The target is nuclear transport factor 2 from Branchiostoma.

Target sequence: MNPQFDQVGRQFVEFYYKVFDENRSGLAPLYRQPSMMTFEGVQLIGAEAIMQKLIALPFQKVQHVVTTVDCQPMLDGGVLVMVVGQLKTDDDPPHGFSQTFVLKNDGSNWFIFSDLFRLVVHSV

Starting binder: SEDEEEFDELEEEAKKMDNDELFQFILNLPLSNAASSSSSSSLRRFFDRLTRQYLRRVRRAQRRRQ

The two are predicted to dock like this:
């Protein structure tokens, strides 16, 4: 298990959303052929499919406001990361979101093995 | 300061990295550990400068693919 799991996960989250919010095409190095994204229940496999989905998201401006980050070490040295926060796109009202990552290291570089994203709709 | 000079030198070395290398270099900066050191604000500024550099490279690469 990676003893730096919390540091790795929290720093990953900060950098991930900085890049996402400024220019999400810059996230391409994180997604590999075995990477899987489940976006609102729709499964996408592989770097190309995942990046096409992210680039095609229908907004010009985006801001993630992270409120909670939880990290856990995995037996293989990976890091499980859970994110909760708010997502603001264009001039729309903010929505809650949850996102879960499984990070793996190939010996030198971190990449996303799993990426699960959900909008959190709070009907009141 | 001496920290800023050191980070300026590291930034020059970062210019020799390709985009994947620079991405991983930024991702591995020890921001959490530096929170307890006198250099924490310098490291934060360095992180922000390198992140901006990376994003400029991404935009240039997008334009050249035209």
């Amino acid at each position: 298990m990676n003893p730096q799991f919390d540091q790795v996960g929290r720093q990953f989250v900060e950098f991930y959303y900085k890049v996402f919010d400024e220019n999400r095409s810059g996230l391409a190095p994180l997604y590999r052929q075995p990477s899987m994204m489940t976006f609102e229940g729709v499964q996408l496999i592989g770097a190309e499919a995942i990046m096409q989905k992210l680039i095609a998201l229908p907004f010009q401006k985006v801001q993630h406001v992270v409120t909670t980050v939880d990290c856990q070490p995995m037996l293989d040295g990976g890091v499980l990361v859970m994110v909760v926060g708010q997502l603001k796109t264009d001039d729309d009202p903010p929505h809650g979101f949850s996102q879960t990552f499984v990070l793996k290291n190939d010996g030198s570089n971190w990449f996303i093995f799993s990426d699960l994203f959900r909008l959190v709709v709070h009907s009141v | 300061s001496e920290d800023e000079e050191e980070f300026d030198e590291l930034e020059e070395e970062a210019k020799k990295m390709d985009n994947d290398e620079l991405f991983q270099f930024i991702l591995n900066l020890p921001l959490s550990n530096a929170a307890s050191s006198s250099s924490s604000s310098s490291l934060r500024r360095f992180f922000d400068r390198l992140t901006r550099q990376y994003l400029r490279r991404v935009r240039r690469a997008q334009r050249r693919r035209q």

Every structure here is predicted, and every verdict on binding is computed from those structures rather than measured.

## Step 1: L27I

We begin with L27I, in the binder's second helix. The leucine rests against the target's F12, F15 and W110, and its backbone hydrogen-bonds to Q11. Honestly, the prediction looks like a wash. Isoleucine keeps Q11 and W110 but lets go of both phenylalanines, perhaps offset by binder F23 reaching F12. The starting design remains the incumbent, our best so far.

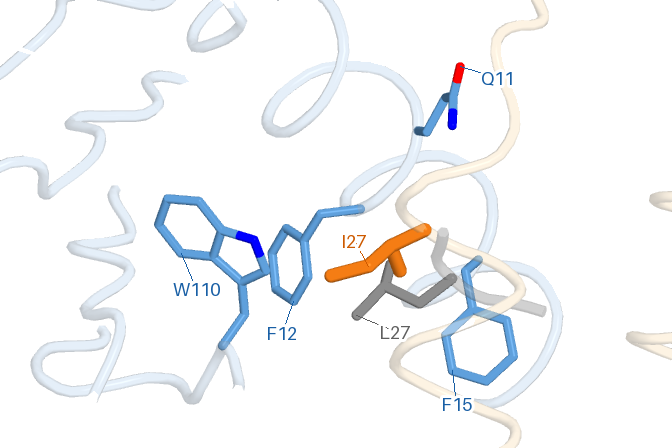
L27I beside target Q11, F12, F15 and W110, with the old side chain gray, the new one orange and target residues blue. The close-ups each come from a single predicted structure, whose polar contacts are dashed; the text follows the consensus of the predictions, so the two can differ.

## Step 2: P30R

Next is P30R, in the same helix, where proline only grazes the target's Q7 and Q11. The model says this greatly strengthens the interface. Arginine hydrogen-bonds to Q11, forms a salt bridge with E14 and lies against F15, while binder L31 gains V8 and W110. A long, positively tipped side chain seems well suited to an aromatic ring beside an acid, and removing proline may also ease the helix. This becomes the incumbent.

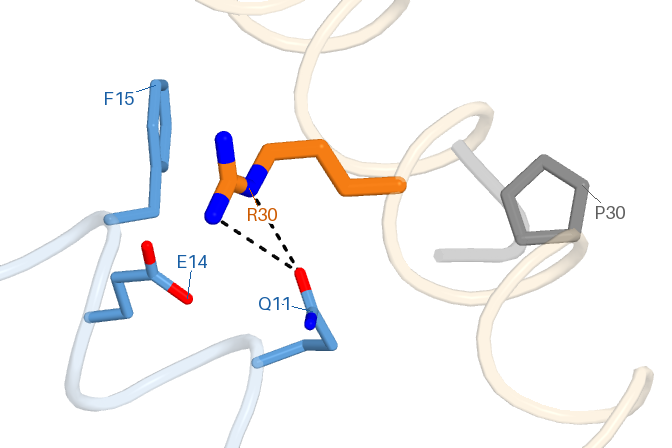
P30R with target Q11, E14 and F15, the old binder laid onto the new pose.

## Step 3: Q24I

Q24I replaces a second-helix glutamine that touches target N109 and hydrogen-bonds to the backbone of target P29. The predicted outcome is a large loss of affinity. The binder can no longer be placed with confidence, so we have no new contacts to read. Possibly this spot needs a polar tip, which isoleucine lacks. We keep glutamine.

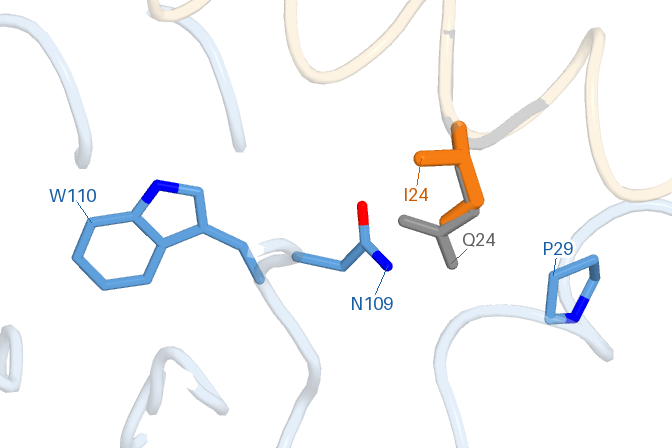
Q24I with target P29, N109 and W110.

## Step 4: S37N

Further along that helix, S37N changes a serine with no consistent target contact. Following this edit, the binder is expected to hold about as tightly as the incumbent. Asparagine finds no lasting partner either, so we leave it behind.

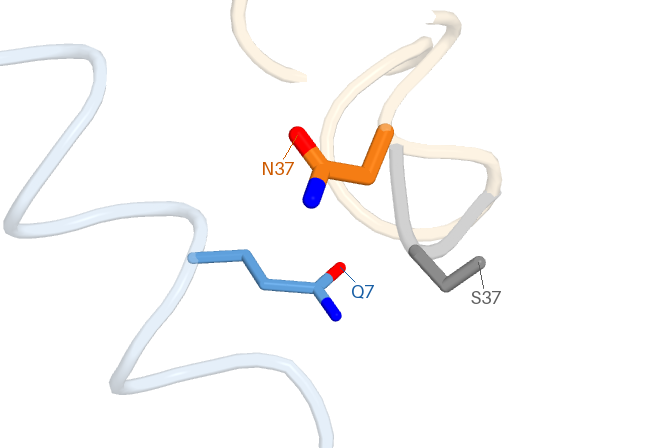
S37N with target Q7.

## Step 5: S37A

Now the same unengaged serine gets a different edit, S37A. This mutant looks like an improvement in the prediction. Alanine settles against target Q11. Its methyl group may fit there better than either polar side chain, and alanine also favors helices. We carry it forward.

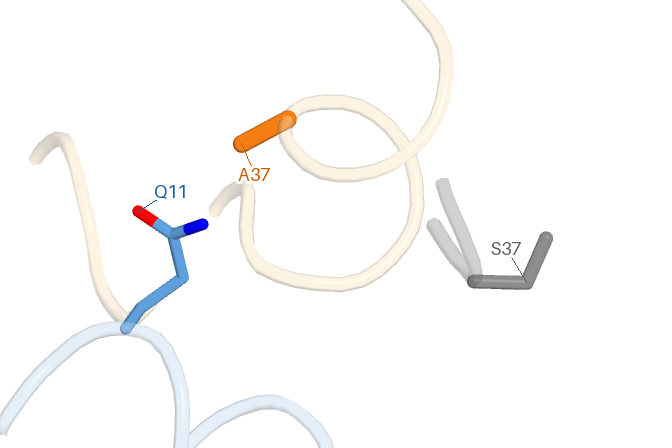
S37A with target Q11, the old binder laid onto the new pose.

## Step 6: I26A

I26A shortens a second-helix residue that leans on target F15. The model has the interface holding up about as well. Alanine loses that contact, while binder R30 packs against Q11 and L55 against V19. Other binder residues also cover F15, which may make this one dispensable. The incumbent stays.

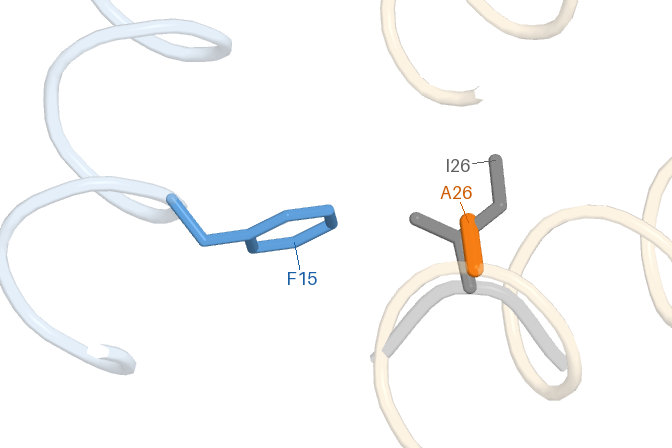
I26A with target F15.

## Step 7: Y54L

Over in the third helix, we have Y54L. The tyrosine lies on target G26 and hydrogen-bonds to its backbone. The prediction is a steep drop in affinity. Leucine loses both interactions and merely brushes F15. Glycine leaves its backbone exposed, and a flat ring with a hydroxyl probably exploits that as leucine cannot. Tyrosine stays.

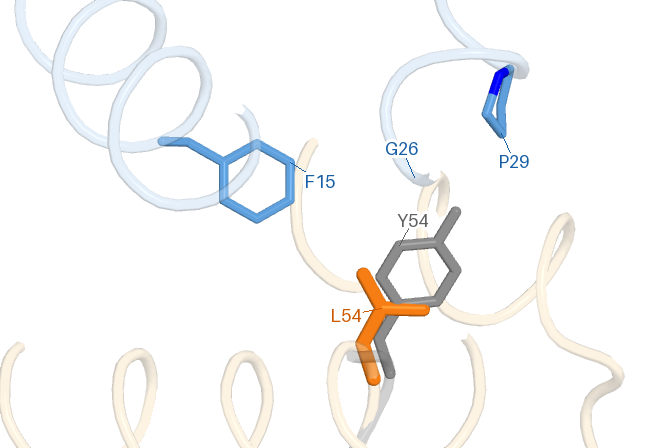
Y54L with target F15, G26 and P29.

## Step 8: A34Q

Back in the second helix, A34Q enlarges an alanine nestled against target Q7 and Q11. With this edit, we expect the binder to hold less tightly. Glutamine makes no stable contact, which suggests that the helix sits too close here for a longer side chain. We keep alanine.

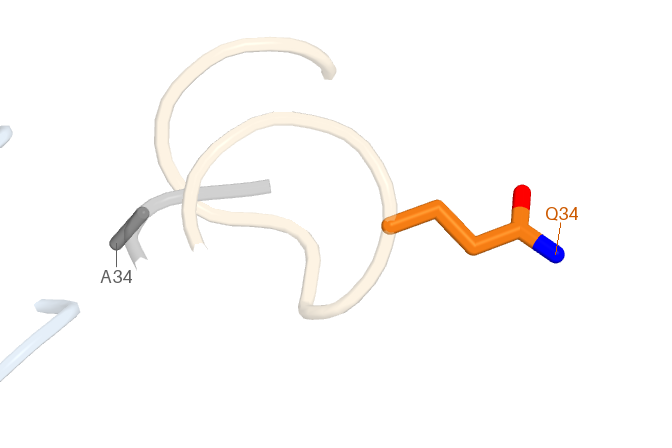
A34Q, the old binder laid onto the new pose, with no target residue near enough to draw.

## Step 9: Q24N and L55K

Here Q24N and L55K arrive together. Binder Q24 touches target N109 and bonds to the P29 backbone, while L55, in the third helix, rests on target E22. As modelled, the pair is a setback. The shorter asparagine keeps N109 but loses the hydrogen bond, and lysine touches E22 without forming a salt bridge. Binder R30 also sits near the like-charged target K18. We cannot separate the two edits, and neither is kept.

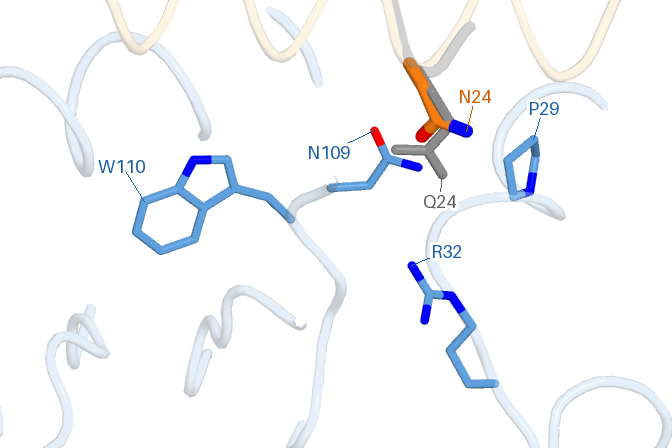
Q24N with target P29, R32, N109 and W110.

## Step 10: S32N

S32N alters a second-helix serine that has no regular partner in the incumbent. The model says the interface gets stronger. Asparagine hydrogen-bonds to target W110, and binder N28 gains a bond to that residue's backbone, although A34 slips off Q11. The amide probably supplies reach that serine lacked. This is our new incumbent.

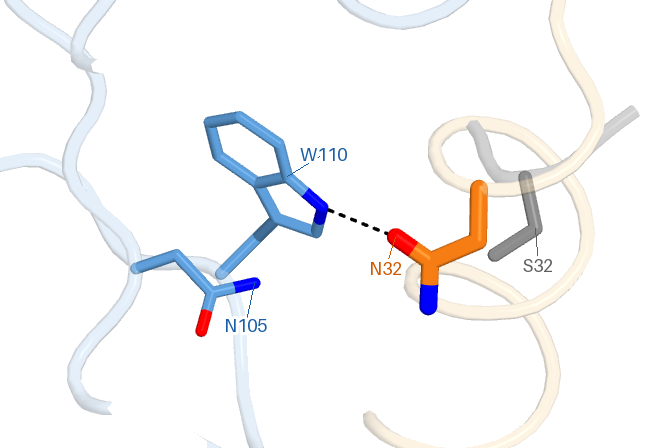
S32N with target N105 and W110.

## Step 11: R64A

R64A removes an arginine near the end of the third helix, with no persistent target contact. Predicted affinity is essentially unchanged. Alanine makes no contact either, so the position seems to lie outside the interface. The incumbent stands.

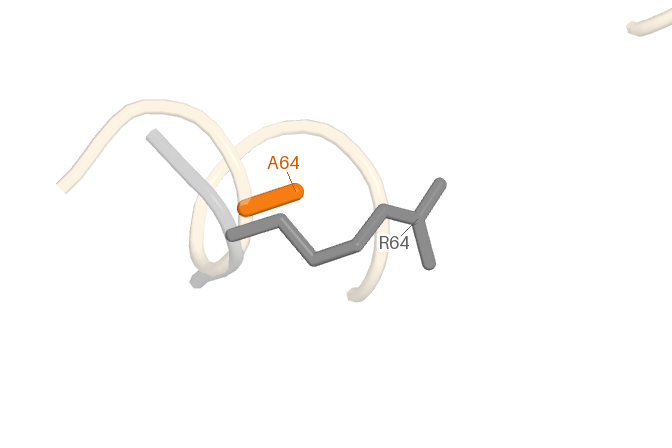
R64A, with no target residue near enough to draw.

## Step 12: L55F

L55F changes the third-helix leucine that now sits on target V19 and E22. After this edit, the binder should bind less tightly, by the prediction. Phenylalanine keeps both and adds K18, but neighboring binder Y54 loses its hold on G26, and A37 leaves Q11. The bulkier ring may shift the helix, trading a valuable contact for a lesser one. Leucine stays.

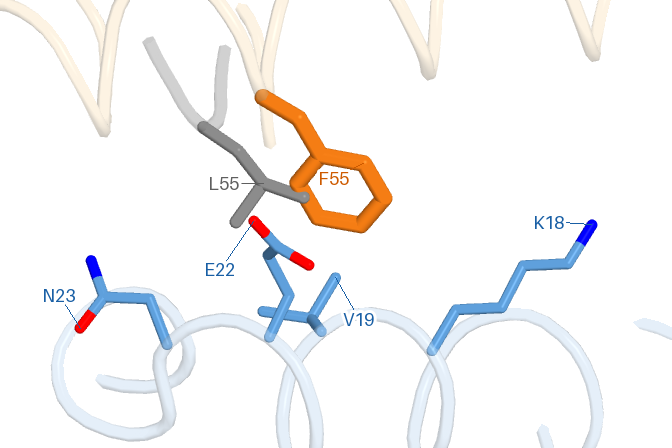
L55F with target K18, V19, E22 and N23.

## Step 13: L31N

L31N concerns a second-helix leucine tucked among target V8, Q11, F12 and W110. Frankly, the modelled mutant looks like a step backward. Asparagine offers only a backbone hydrogen bond to Q7, and binder L27, N28 and N32 all lose contacts with W110. This largely oily patch apparently needs a hydrophobic anchor, which may also position its neighbors. We discard the edit.

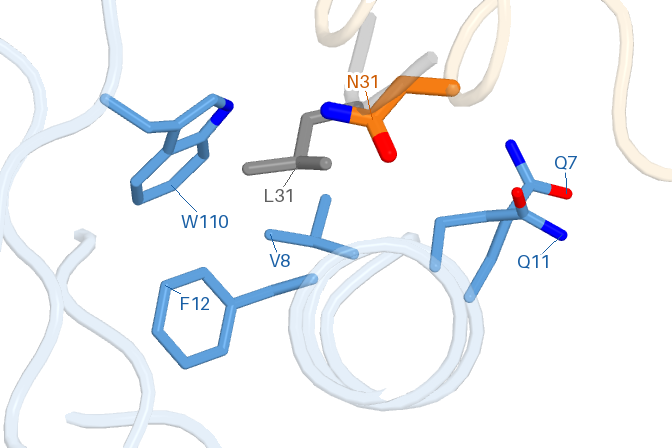
L31N with target Q7, V8, Q11, F12 and W110.

## Step 14: L10I and F23G

Now take L10I with F23G. Binder L10, in the first helix, has no steady contact with the target; F23, in the second, packs against target F15, P29 and L30. The model calls this a stronger interface. Isoleucine remains unengaged and glycine scarcely meets the ring's old partners. However, binder Q24 gains a hydrogen bond to target R32, binder L27 reaches F12, and N28 rests on N109, while A37 leaves Q11. Losing the ring may let the helix reseat, but neither edit is tested alone. Both go forward.

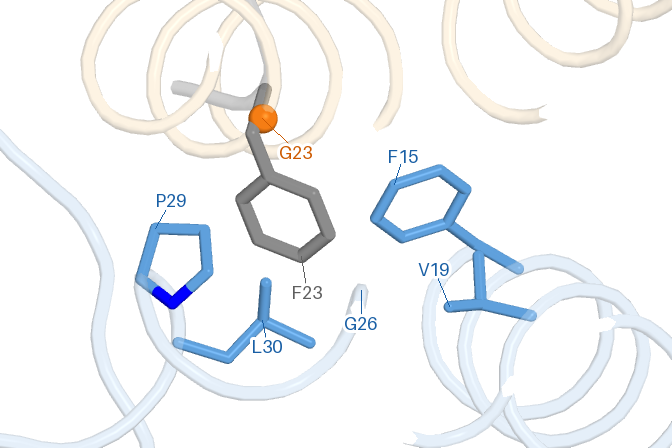
F23G with target F15, V19, G26, P29 and L30.

## Step 15: D20E

D20E lengthens a second-helix aspartate that just skims target P29. The computed outcome is no real change in affinity. Glutamate packs against P29, but binder Q24 loses its bond to target R32, and the two effects may cancel. We stay with aspartate.

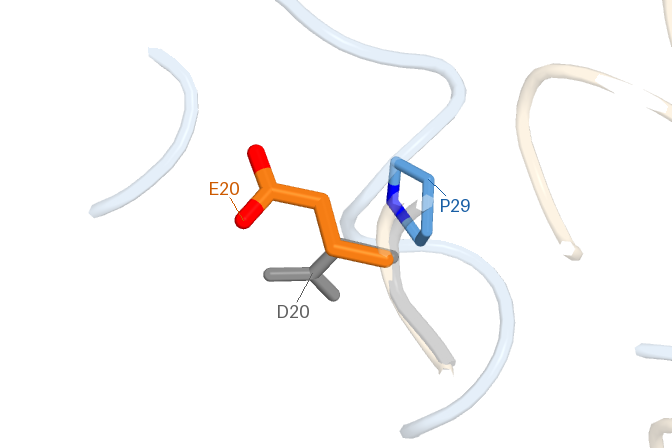
D20E with target P29.

## Step 16: Y54H

Y54H revisits the tyrosine that covers target G26 and bonds to its backbone. Following the edit, the binder is predicted to hold less tightly. Histidine preserves the hydrogen bond but loses the packing, even as binder D48 gains a salt bridge with target K18. Since leucine fared far worse, both the bond and the broad ring probably matter. Tyrosine remains.

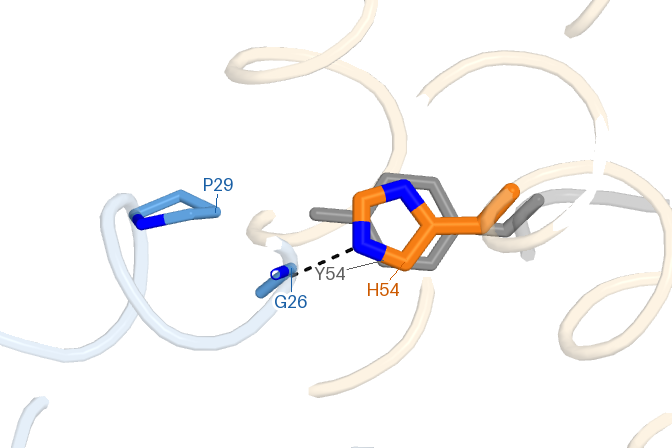
Y54H with target G26 and P29.

## Step 17: T51Y and Q62H

T51Y and Q62H both fall in the third helix. The threonine touches target F15 and K18, and the glutamine hydrogen-bonds to target N23 and S25. In the model, this looks like a big step backward. Tyrosine keeps threonine's partners, but histidine only leans on N23, and binder Q24 loses R32, N109 and W110. New salt bridges to target E14 and E22 do not compensate. Crowding at 51 or the lost bonds at 62 could be responsible, and we take neither edit.

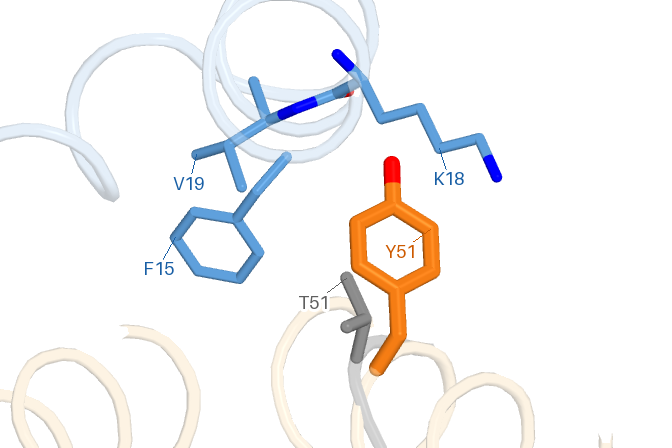
T51Y with target F15, K18 and V19.

## Step 18: N28S and D48Y

Consider N28S with D48Y. Binder N28, in the second helix, packs against target N109 and hydrogen-bonds to it and to the W110 backbone. D48, in the third, sits near the like-charged target E14. The model says the interface comes out about even. Serine keeps both bonds without the packing, and tyrosine removes the charge but hardly reaches K18. Binder Q24 also loses target R32. Small gains and losses may balance, and the incumbent stays.

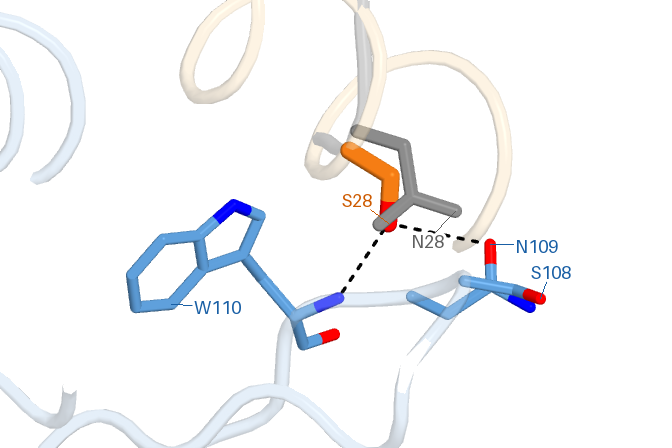
N28S with target S108, N109 and W110.

## What this target wants

The best design is the one from step 14, carrying L10I, F23G, P30R, S32N and S37A. It has a confidently modelled interface and is predicted to bind far better than the start.

Final binder: SEDEEEFDEIEEEAKKMDNDELGQFILNLRLNNAASASSSSSLRRFFDRLTRQYLRRVRRAQRRRQ

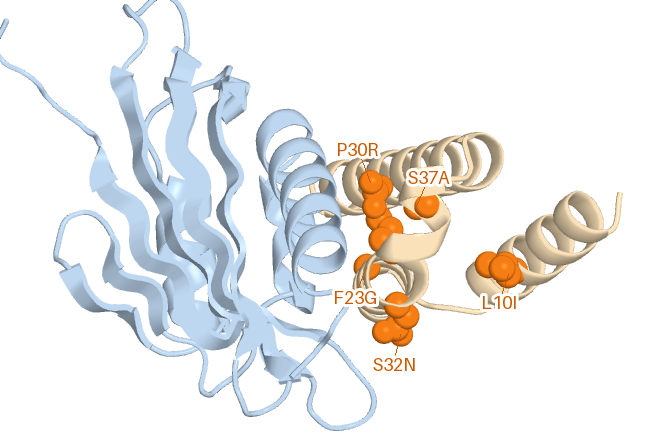
The whole final complex, with the target pale blue, the binder pale orange and side chains that differ from the start as orange spheres.

On the binder's second helix, the predictions favor a hydrophobic anchor, L31, against target V8, F12 and W110, with L27 or isoleucine alongside. They favor arginine at 30, spanning target Q11, E14 and F15, and small alanines at 34 and 37, though the contact at 37 does not last. Around target N109 and W110, they favor hydrogen-bonding side chains: glutamine at 24, asparagine at 32, and asparagine or serine at 28.

On the third helix, they favor tyrosine at 54 over target G26, and leucine at 55 against V19 and E22. Binder T51 and Q62 are worth keeping, though they are only tested together. Positions 20, 26 and 64 tolerate the edits tried, and 23 can do without its ring, at least alongside L10I.

The predictions argue against isoleucine at 24, a polar residue in place of L31, extra bulk at 34 or 55, and anything that loosens the hold of Y54 on the target's backbone.